Substitutions in a minibinder against an HTH cro/C1-type domain-containing protein

The target, an HTH cro/C1-type domain-containing protein or one domain of it: MSSQVRWSDLRDEYVEQAGGEAAFRSEKEQVLAELIGSRLAEIRRQRGLTQQQVADRMGVTKGRISQIERGKISGQDVVARFAVALGGQLHQAIYFDDGNIAAIA

The starting binder, 93 residues long: MTFREIFSFLLDLARKDPKALDFLIRFVKLVEKYDLIEKNNGEDSPEAKEAYEELENFLNKVRDRFGTKDPYKPLAKIASKKGKFPIFLEVVA

This is the structural model for those sequences.
């Protein structure tokens, strides 16, 4: 039986292709930022809001909202401010394997 | 094909399908969880072994669905063949 290709088998190749551990970490962080931006856009559409309406509520340009939704998320409070503009509130929580959830804020 | 390039193909599909987005978020979080625990506790720690098995169990659903040793090739193929991604997500979710 052939052995499976495991994450550890691929990780070293991805690190080399990226140009080192720091570069690979940056790629993963950028991928996550793009996913968060896409999630924010999905929530905005579900709430029936345009990019212009969110921009007005955040005090930024429509172009800036488009950047955020493509993953150009910089600054500690961008996602939290976006959540407020959507009519919500960003909460942080720790999820444990035993099913317990601990809210942080 | 780099890690980022694979996810760029899949992200374009995910913008049309919330289940694809959920899958990609879960996958990236499992990778980040393992890498952080391995860095902080060492790959032989019980915590790292548990996190690795969680990631590999997720990847095993991909391997089983597509009969492949390399789970990233099926993901890239799905991204290039629109309309197949929702079925894949039901198998691995």

The site runs from the target's N-terminal loop, S2 to R6, along the helical stretches that follow. There the target offers aromatic W7, Y14 and F24 and aliphatic V31 and L35, among charged residues such as R11, K28, E34 and R39. All binding outcomes here, like the structures behind them, are computed rather than measured. Each round makes substitutions in the current lead, which at first is the starting binder.

1. Binder K69, in a loop, hydrogen-bonds to target S2, lies against S3 and Q4, and pairs backbones with V5. What does K69→F do? The variant underperforms the starting binder in silico. Its pose is too uncertain to read, but phenylalanine has no side-chain hydrogen-bond donor and probably suits this polar stretch less well.

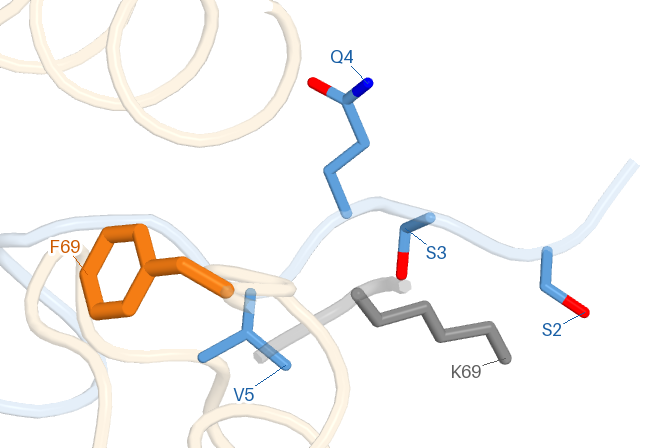
K69→F laid onto the earlier pose beside target S2, S3, Q4 and V5, with the old side chain gray, the new one orange and target residues blue. These views use one predicted model apiece and draw its polar contacts as dashes; only those that persist from model to model count as bonds in the text.

2. Binder I87, on helix 5, makes no lasting contact with the target. Does I87→S matter? It outperforms the starting binder in silico and becomes the current lead. Serine has no regular partner on the target either, so the contacts do not explain the gain.

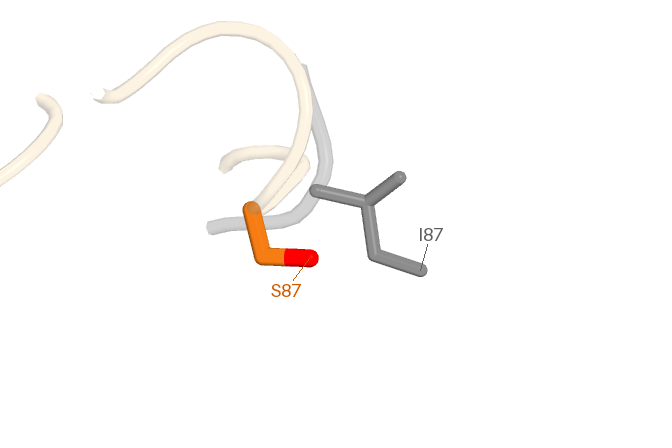
I87→S, with no target residue near enough to draw.

3. On helix 2, binder D35 forms salt bridges with target R11 and K28. How does D35→K fare? It underperforms the current lead in silico by a wide margin. No reliable pose emerges; the likely trouble is that a positive charge now faces basic residues that previously had an acidic partner.

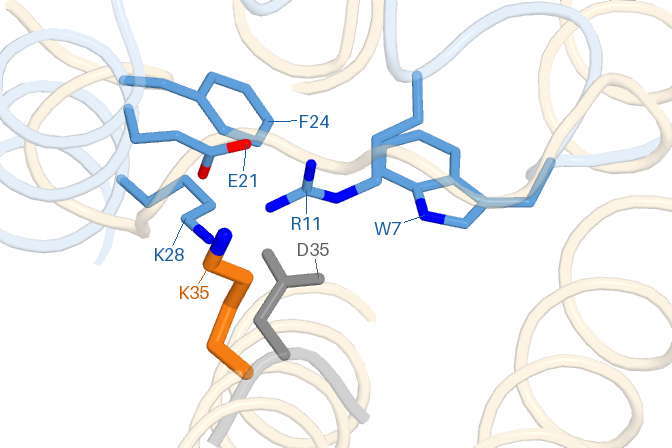
D35→K laid onto the earlier pose, with target W7, R11, F24 and K28.

4. On helix 1, binder F3 nestles among target W7, Y14, F24 and K28, while binder L11 meets target E34 and L35. What follows from F3→P/L11→V? In silico, the pair greatly underperforms the current lead, and its placement is uncertain. Proline removes an aromatic ring and valine shortens a hydrophobic side chain, so either or both could loosen the packing.

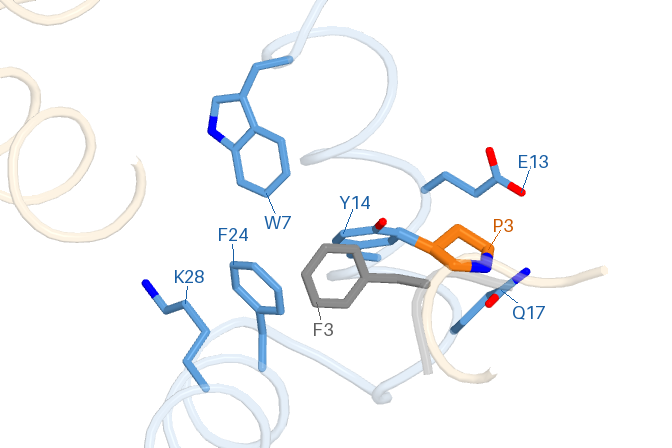
F3→P among target W7, Y14, F24 and K28.

5. Binder L21, on helix 2, rests against target L35, S38 and R39. What happens with L21→K? The variant heavily underperforms the current lead in silico and yields no trustworthy pose. Lysine plausibly gives up nonpolar packing while bringing a positive charge close to target R39.

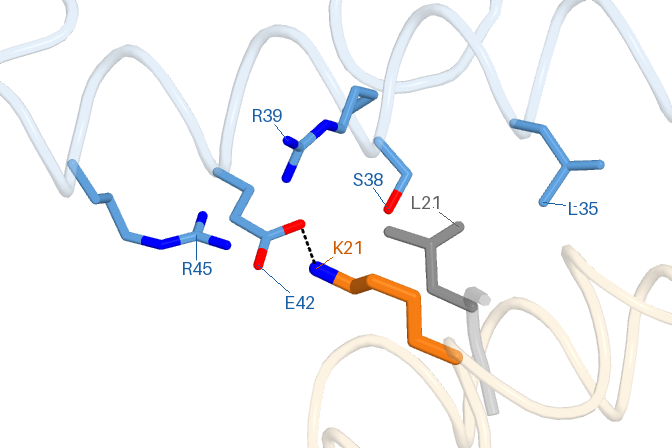
L21→K near target L35, S38, R39 and E42.

6. Binder L11 lies against target E34 and L35. Does a swap of isomers, L11→I, make a difference? It outperforms the current lead in silico and is carried forward. Isoleucine keeps the same neighbors, while binder R15 gains a backbone hydrogen bond to target R45 and binder E50 no longer sits near the like charge of target D97. The altered branching may seat helix 1 a little differently.

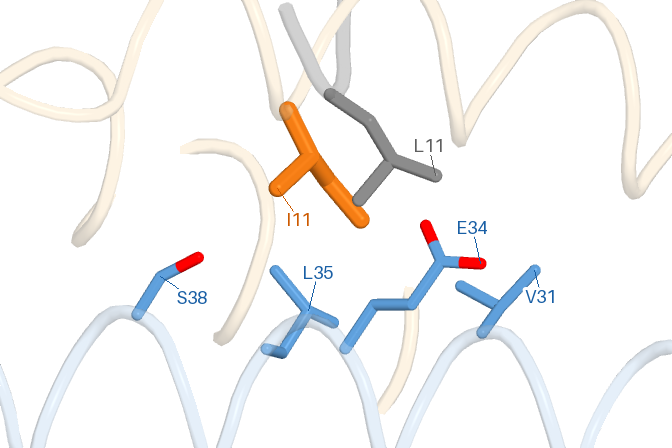
L11→I beside target V31, E34, L35 and S38.

7. Binder F3 now contacts target Y14, F24, K28 and V31, and binder L59, on helix 3, only grazes target W7. What comes of F3→Y/L59→M? The pair outperforms the current lead in silico, and both substitutions stay. Tyrosine retains the old neighbors and adds target W7 and E27, whereas methionine makes no persistent contact. Fuller packing around the ring is a plausible cause, though neither substitution is tested alone.

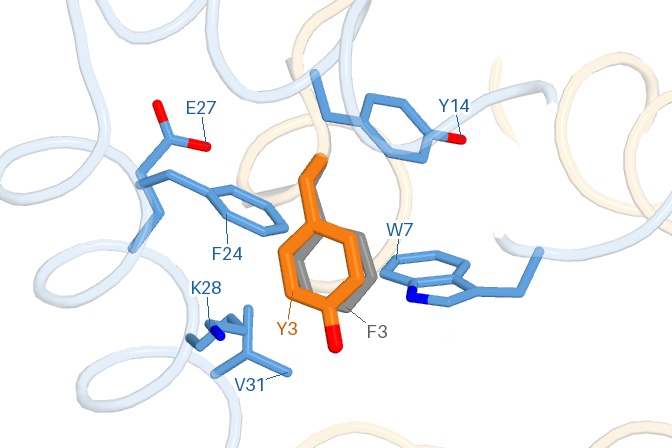
F3→Y among target W7, Y14, F24, E27, K28 and V31.

8. Binder D35 leans on target R11 and pairs its charge with R11 and K28. How does an uncharged ring do there, in D35→F? It underperforms the current lead severely in silico, with no dependable pose. Since lysine and phenylalanine are both costly here, losing the salt bridges is a better common explanation than repulsion alone.

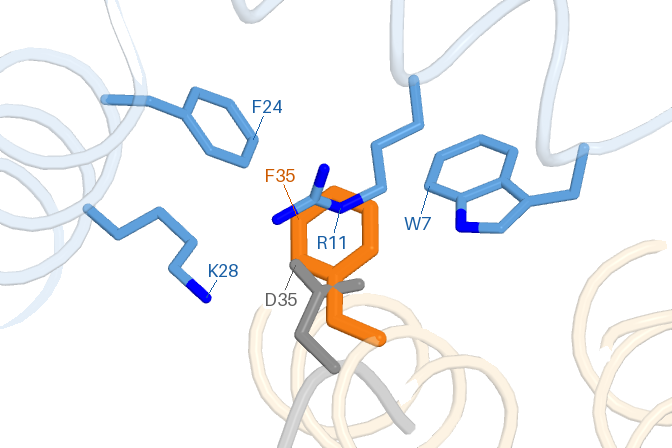
D35→F with target W7, R11, F24 and K28.

9. On helix 3, binder Y52 covers target R6, W7 and S8, hydrogen-bonding to that serine's side chain and backbone; binder F88, on helix 5, has no stable target contact. What does Y52→E/F88→L bring? This variant outperforms the current lead in silico and replaces it. Glutamate preserves those hydrogen bonds and adds a salt bridge to target R6, and binder D35 gains a hydrogen bond to target W7. Charge pairing may be responsible, but F88→L could also contribute.

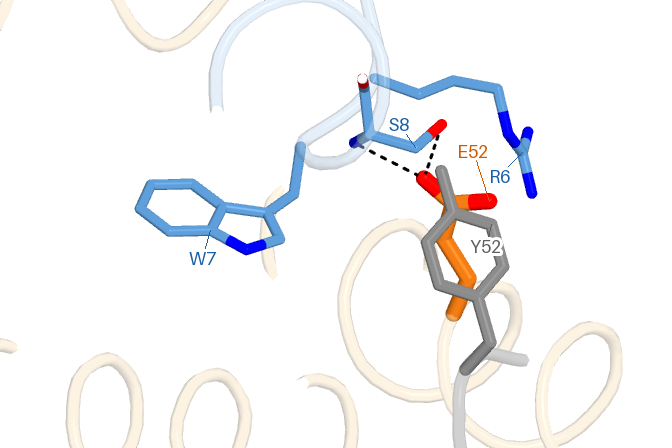
Y52→E beside target R6, W7 and S8.

10. Binder R4, on helix 1, lies along target E27, Q30 and V31, with a backbone hydrogen bond to E27 and the like charge of target K72 nearby. Binder F85, on helix 5, lacks a regular target partner. What is the effect of R4→L/F85→K? Together they underperform the current lead in silico. Leucine keeps the backbone bond but loses target V31, lysine finds no partner, and binder D35 loses its hydrogen bond to target W7. Reduced packing may matter, though this round cannot separate the substitutions.

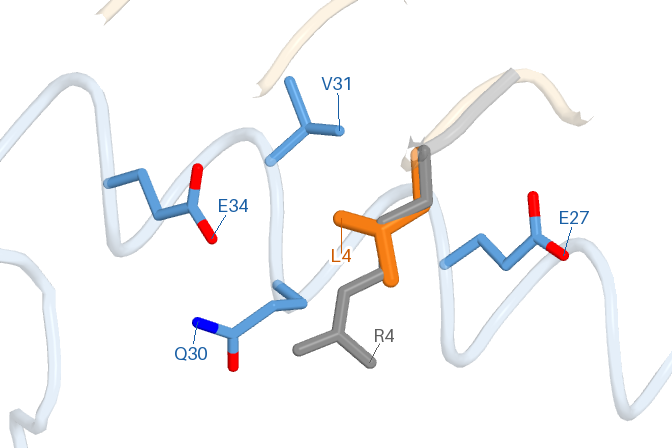
R4→L alongside target E27, Q30, V31 and E34.

11. The binder's own S8, on helix 1, hydrogen-bonds to target E34. How does the longer polar side chain of S8→Q compare? It underperforms the current lead in silico. Glutamine only brushes target E34, and binder Y3 and D35 lose contacts with target W7. Serine's short reach seems better matched to this gap.

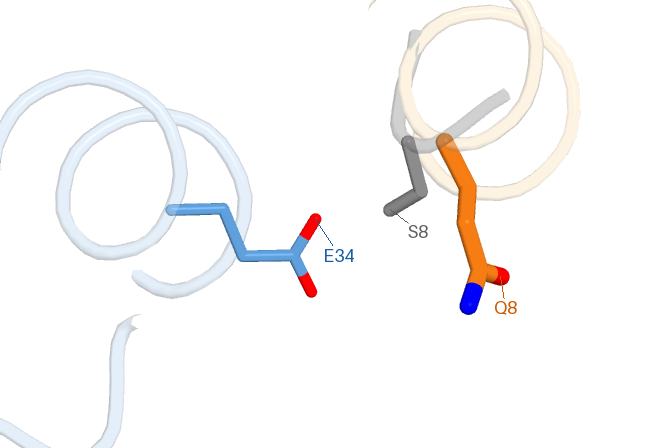
Binder S8→Q next to target E34.

12. Binder F85 has no consistent contact with the target. What does F85→K do by itself? In silico it underperforms the current lead, so the result of round 10 cannot be pinned on R4→L. Lysine makes no lasting contact either, yet binder R15 and R63 lose hydrogen bonds to the backbones of target E69 and V5, respectively. The effect appears indirect, perhaps through the binder's own fold.

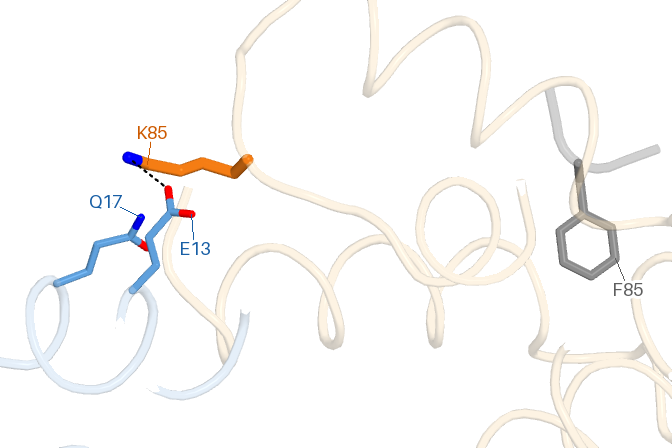
F85→K with target E13 and Q17, the old binder laid onto the new pose.

13. Binder L21 touches target S38 and R39, while binder E52 forms a salt bridge with target R6 and hydrogen-bonds to target S8. Where does L21→H/E52→Y land? It underperforms the current lead by a long way in silico. Histidine adds hydrogen bonds to target S38 and E42, but binder R15 loses its bonds to target S38, R45 and E69, and tyrosine lacks glutamate's salt bridge and bonds to target S8. Earlier leads tolerate Y52, which, with round 5, casts suspicion on a polar residue at position 21 without isolating it.

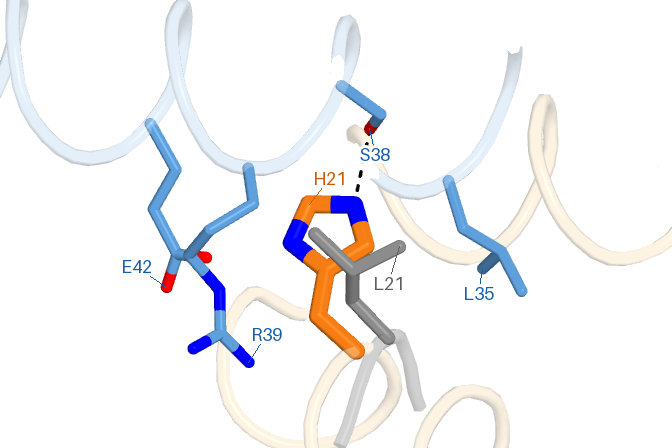
L21→H near target L35, S38, R39 and E42.

14. Binder P18, early in helix 2, sits against target E42. What changes with P18→A? The variant roughly matches the current lead in silico and is not kept. Alanine scarcely reaches target E42, which suggests that this contact contributes little.

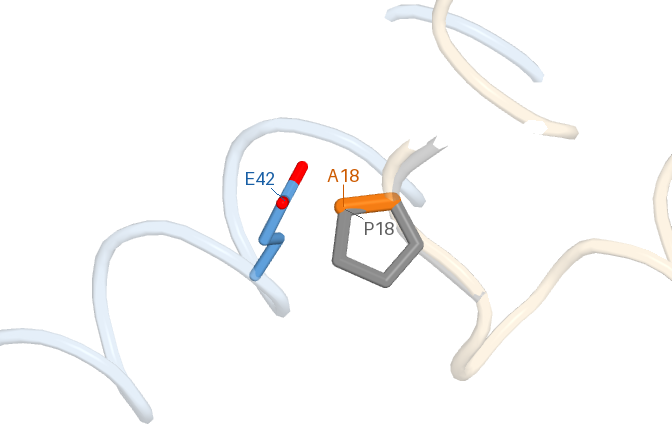
P18→A beside target E42.

15. Binder Y3 fits among target W7, Y14, F24, K28 and V31, and binder E52 engages target R6 and S8. How does Y3→R/E52→S perform? The combination underperforms the current lead in silico. The pose shifts: arginine keeps target Y14, hydrogen-bonds to Q17 and forms a salt bridge with E27, while serine holds no regular contact. The new polar bonds apparently do not repay the combined loss of ring packing and glutamate's bonds.

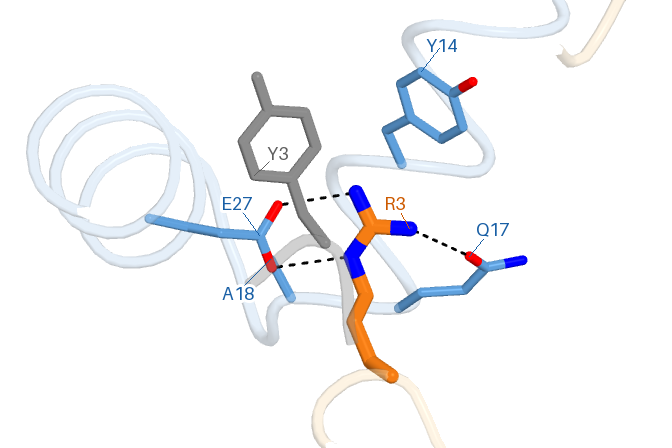
Y3→R with target Y14, Q17 and E27, the old binder laid onto the new pose.

16. On helix 4, binder Y72 spreads across target V5, R6, W7 and L10. What results from Y72→V? It underperforms the current lead in silico. Valine maintains none of those contacts, and binder D70 also parts from target V5. A large side chain is probably needed to reach this surface.

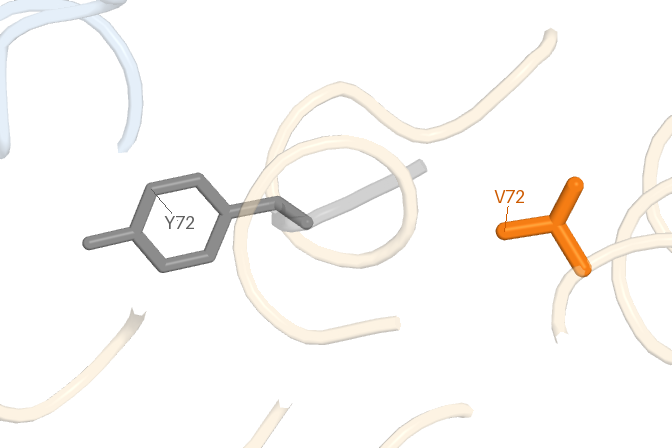
Y72→V, the old binder laid onto the new pose, with no target residue near enough to draw.

17. Binder M1, at the tip of the chain, lightly touches target Y14 and Q17. Does M1→L register? The variant underperforms the current lead in silico. Leucine gains a backbone hydrogen bond to target Q17, but binder R15 and D35 lose hydrogen bonds to target E69 and W7, respectively. The local contacts do not explain the decline; those distant losses might.

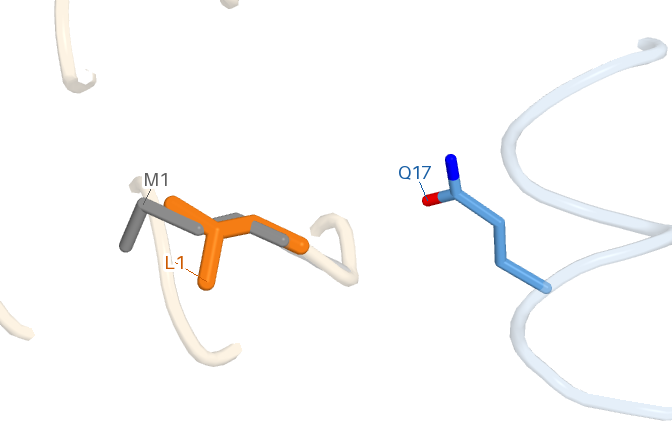
M1→L next to target Q17.

18. Binder T2, just before helix 1, skims target Y14, Q17 and E27. What about T2→S? It performs about level with the current lead in silico, and threonine stays. Serine makes the same faint contacts, so the methyl group seems dispensable.

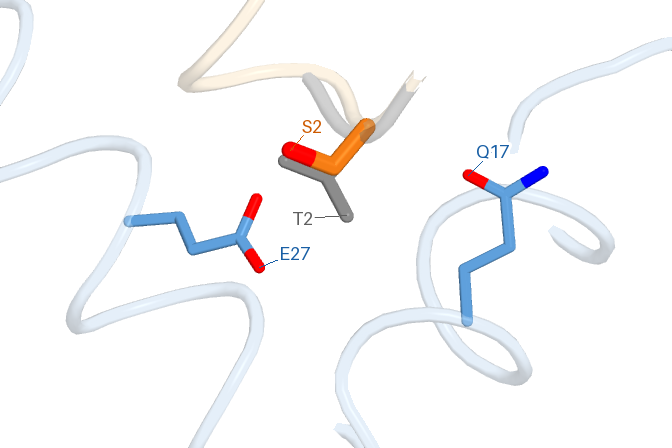
T2→S near target Q17 and E27.

19. Binder R15, on helix 1, hydrogen-bonds to target S38, R45 and E69, while binder L24, on helix 2, just reaches target L35. How does R15→H/L24→R turn out? In silico it underperforms the current lead by a large margin, and no pose can be trusted. Histidine may be too short to preserve arginine's bonds, and the new arginine may crowd a charge against target L35; their shares are unknown.

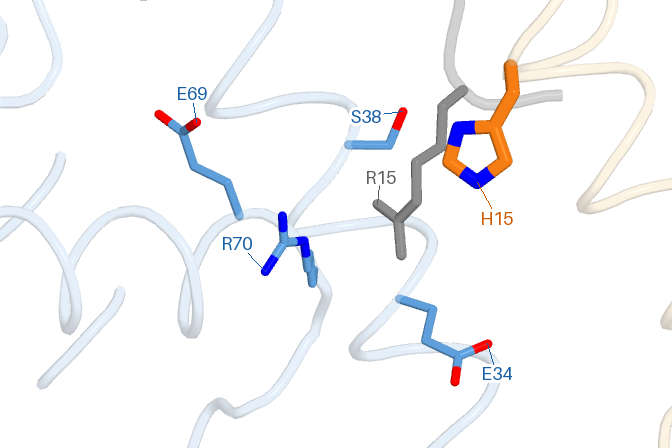
R15→H with target E34, S38, E69 and R70.

The best design is the lead from round 9, which carries F3→Y/L11→I/Y52→E/L59→M/I87→S/F88→L and far outperforms the starting binder in silico, with a confidently predicted interface.

Its sequence: MTYREIFSFLIDLARKDPKALDFLIRFVKLVEKYDLIEKNNGEDSPEAKEAEEELENFMNKVRDRFGTKDPYKPLAKIASKKGKFPSLLEVVA

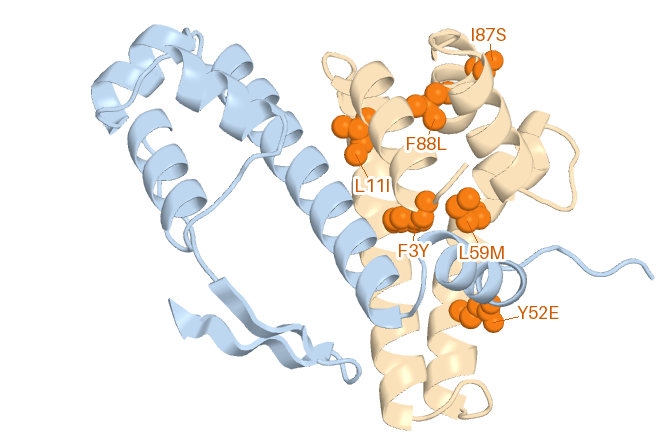
The final complex, with the target pale blue, the binder pale orange and side chains that differ from the start as orange spheres.

For this target, the predictions favor a hydrophobic center with well-matched polar edges. The center takes an aromatic ring at binder position 3 among target W7, Y14 and F24, and a large side chain such as tyrosine at position 72 over target V5 to L10. Farther along, it takes isoleucine at binder position 11 and a nonpolar residue such as leucine at 21. Binder F7, I25, V28, V31, Y34 and L55 complete the modelled packing around target W7, V31 and L35, though no round tests them.

At the edges, the clearest predicted preference is for an acid at binder position 35, facing target R11 and K28. Serine at 8 and lysine at 69 are also favored, as are glutamate at 52 and arginine at 15, although the evidence for these last two comes from paired substitutions. Binder positions 2 and 18 tolerate the small changes tried. The predictions argue against removing the acid at 35, making 21 polar, giving up the rings at 3 and 72, or assuming that a residue without target contacts, such as binder F85, is free to change.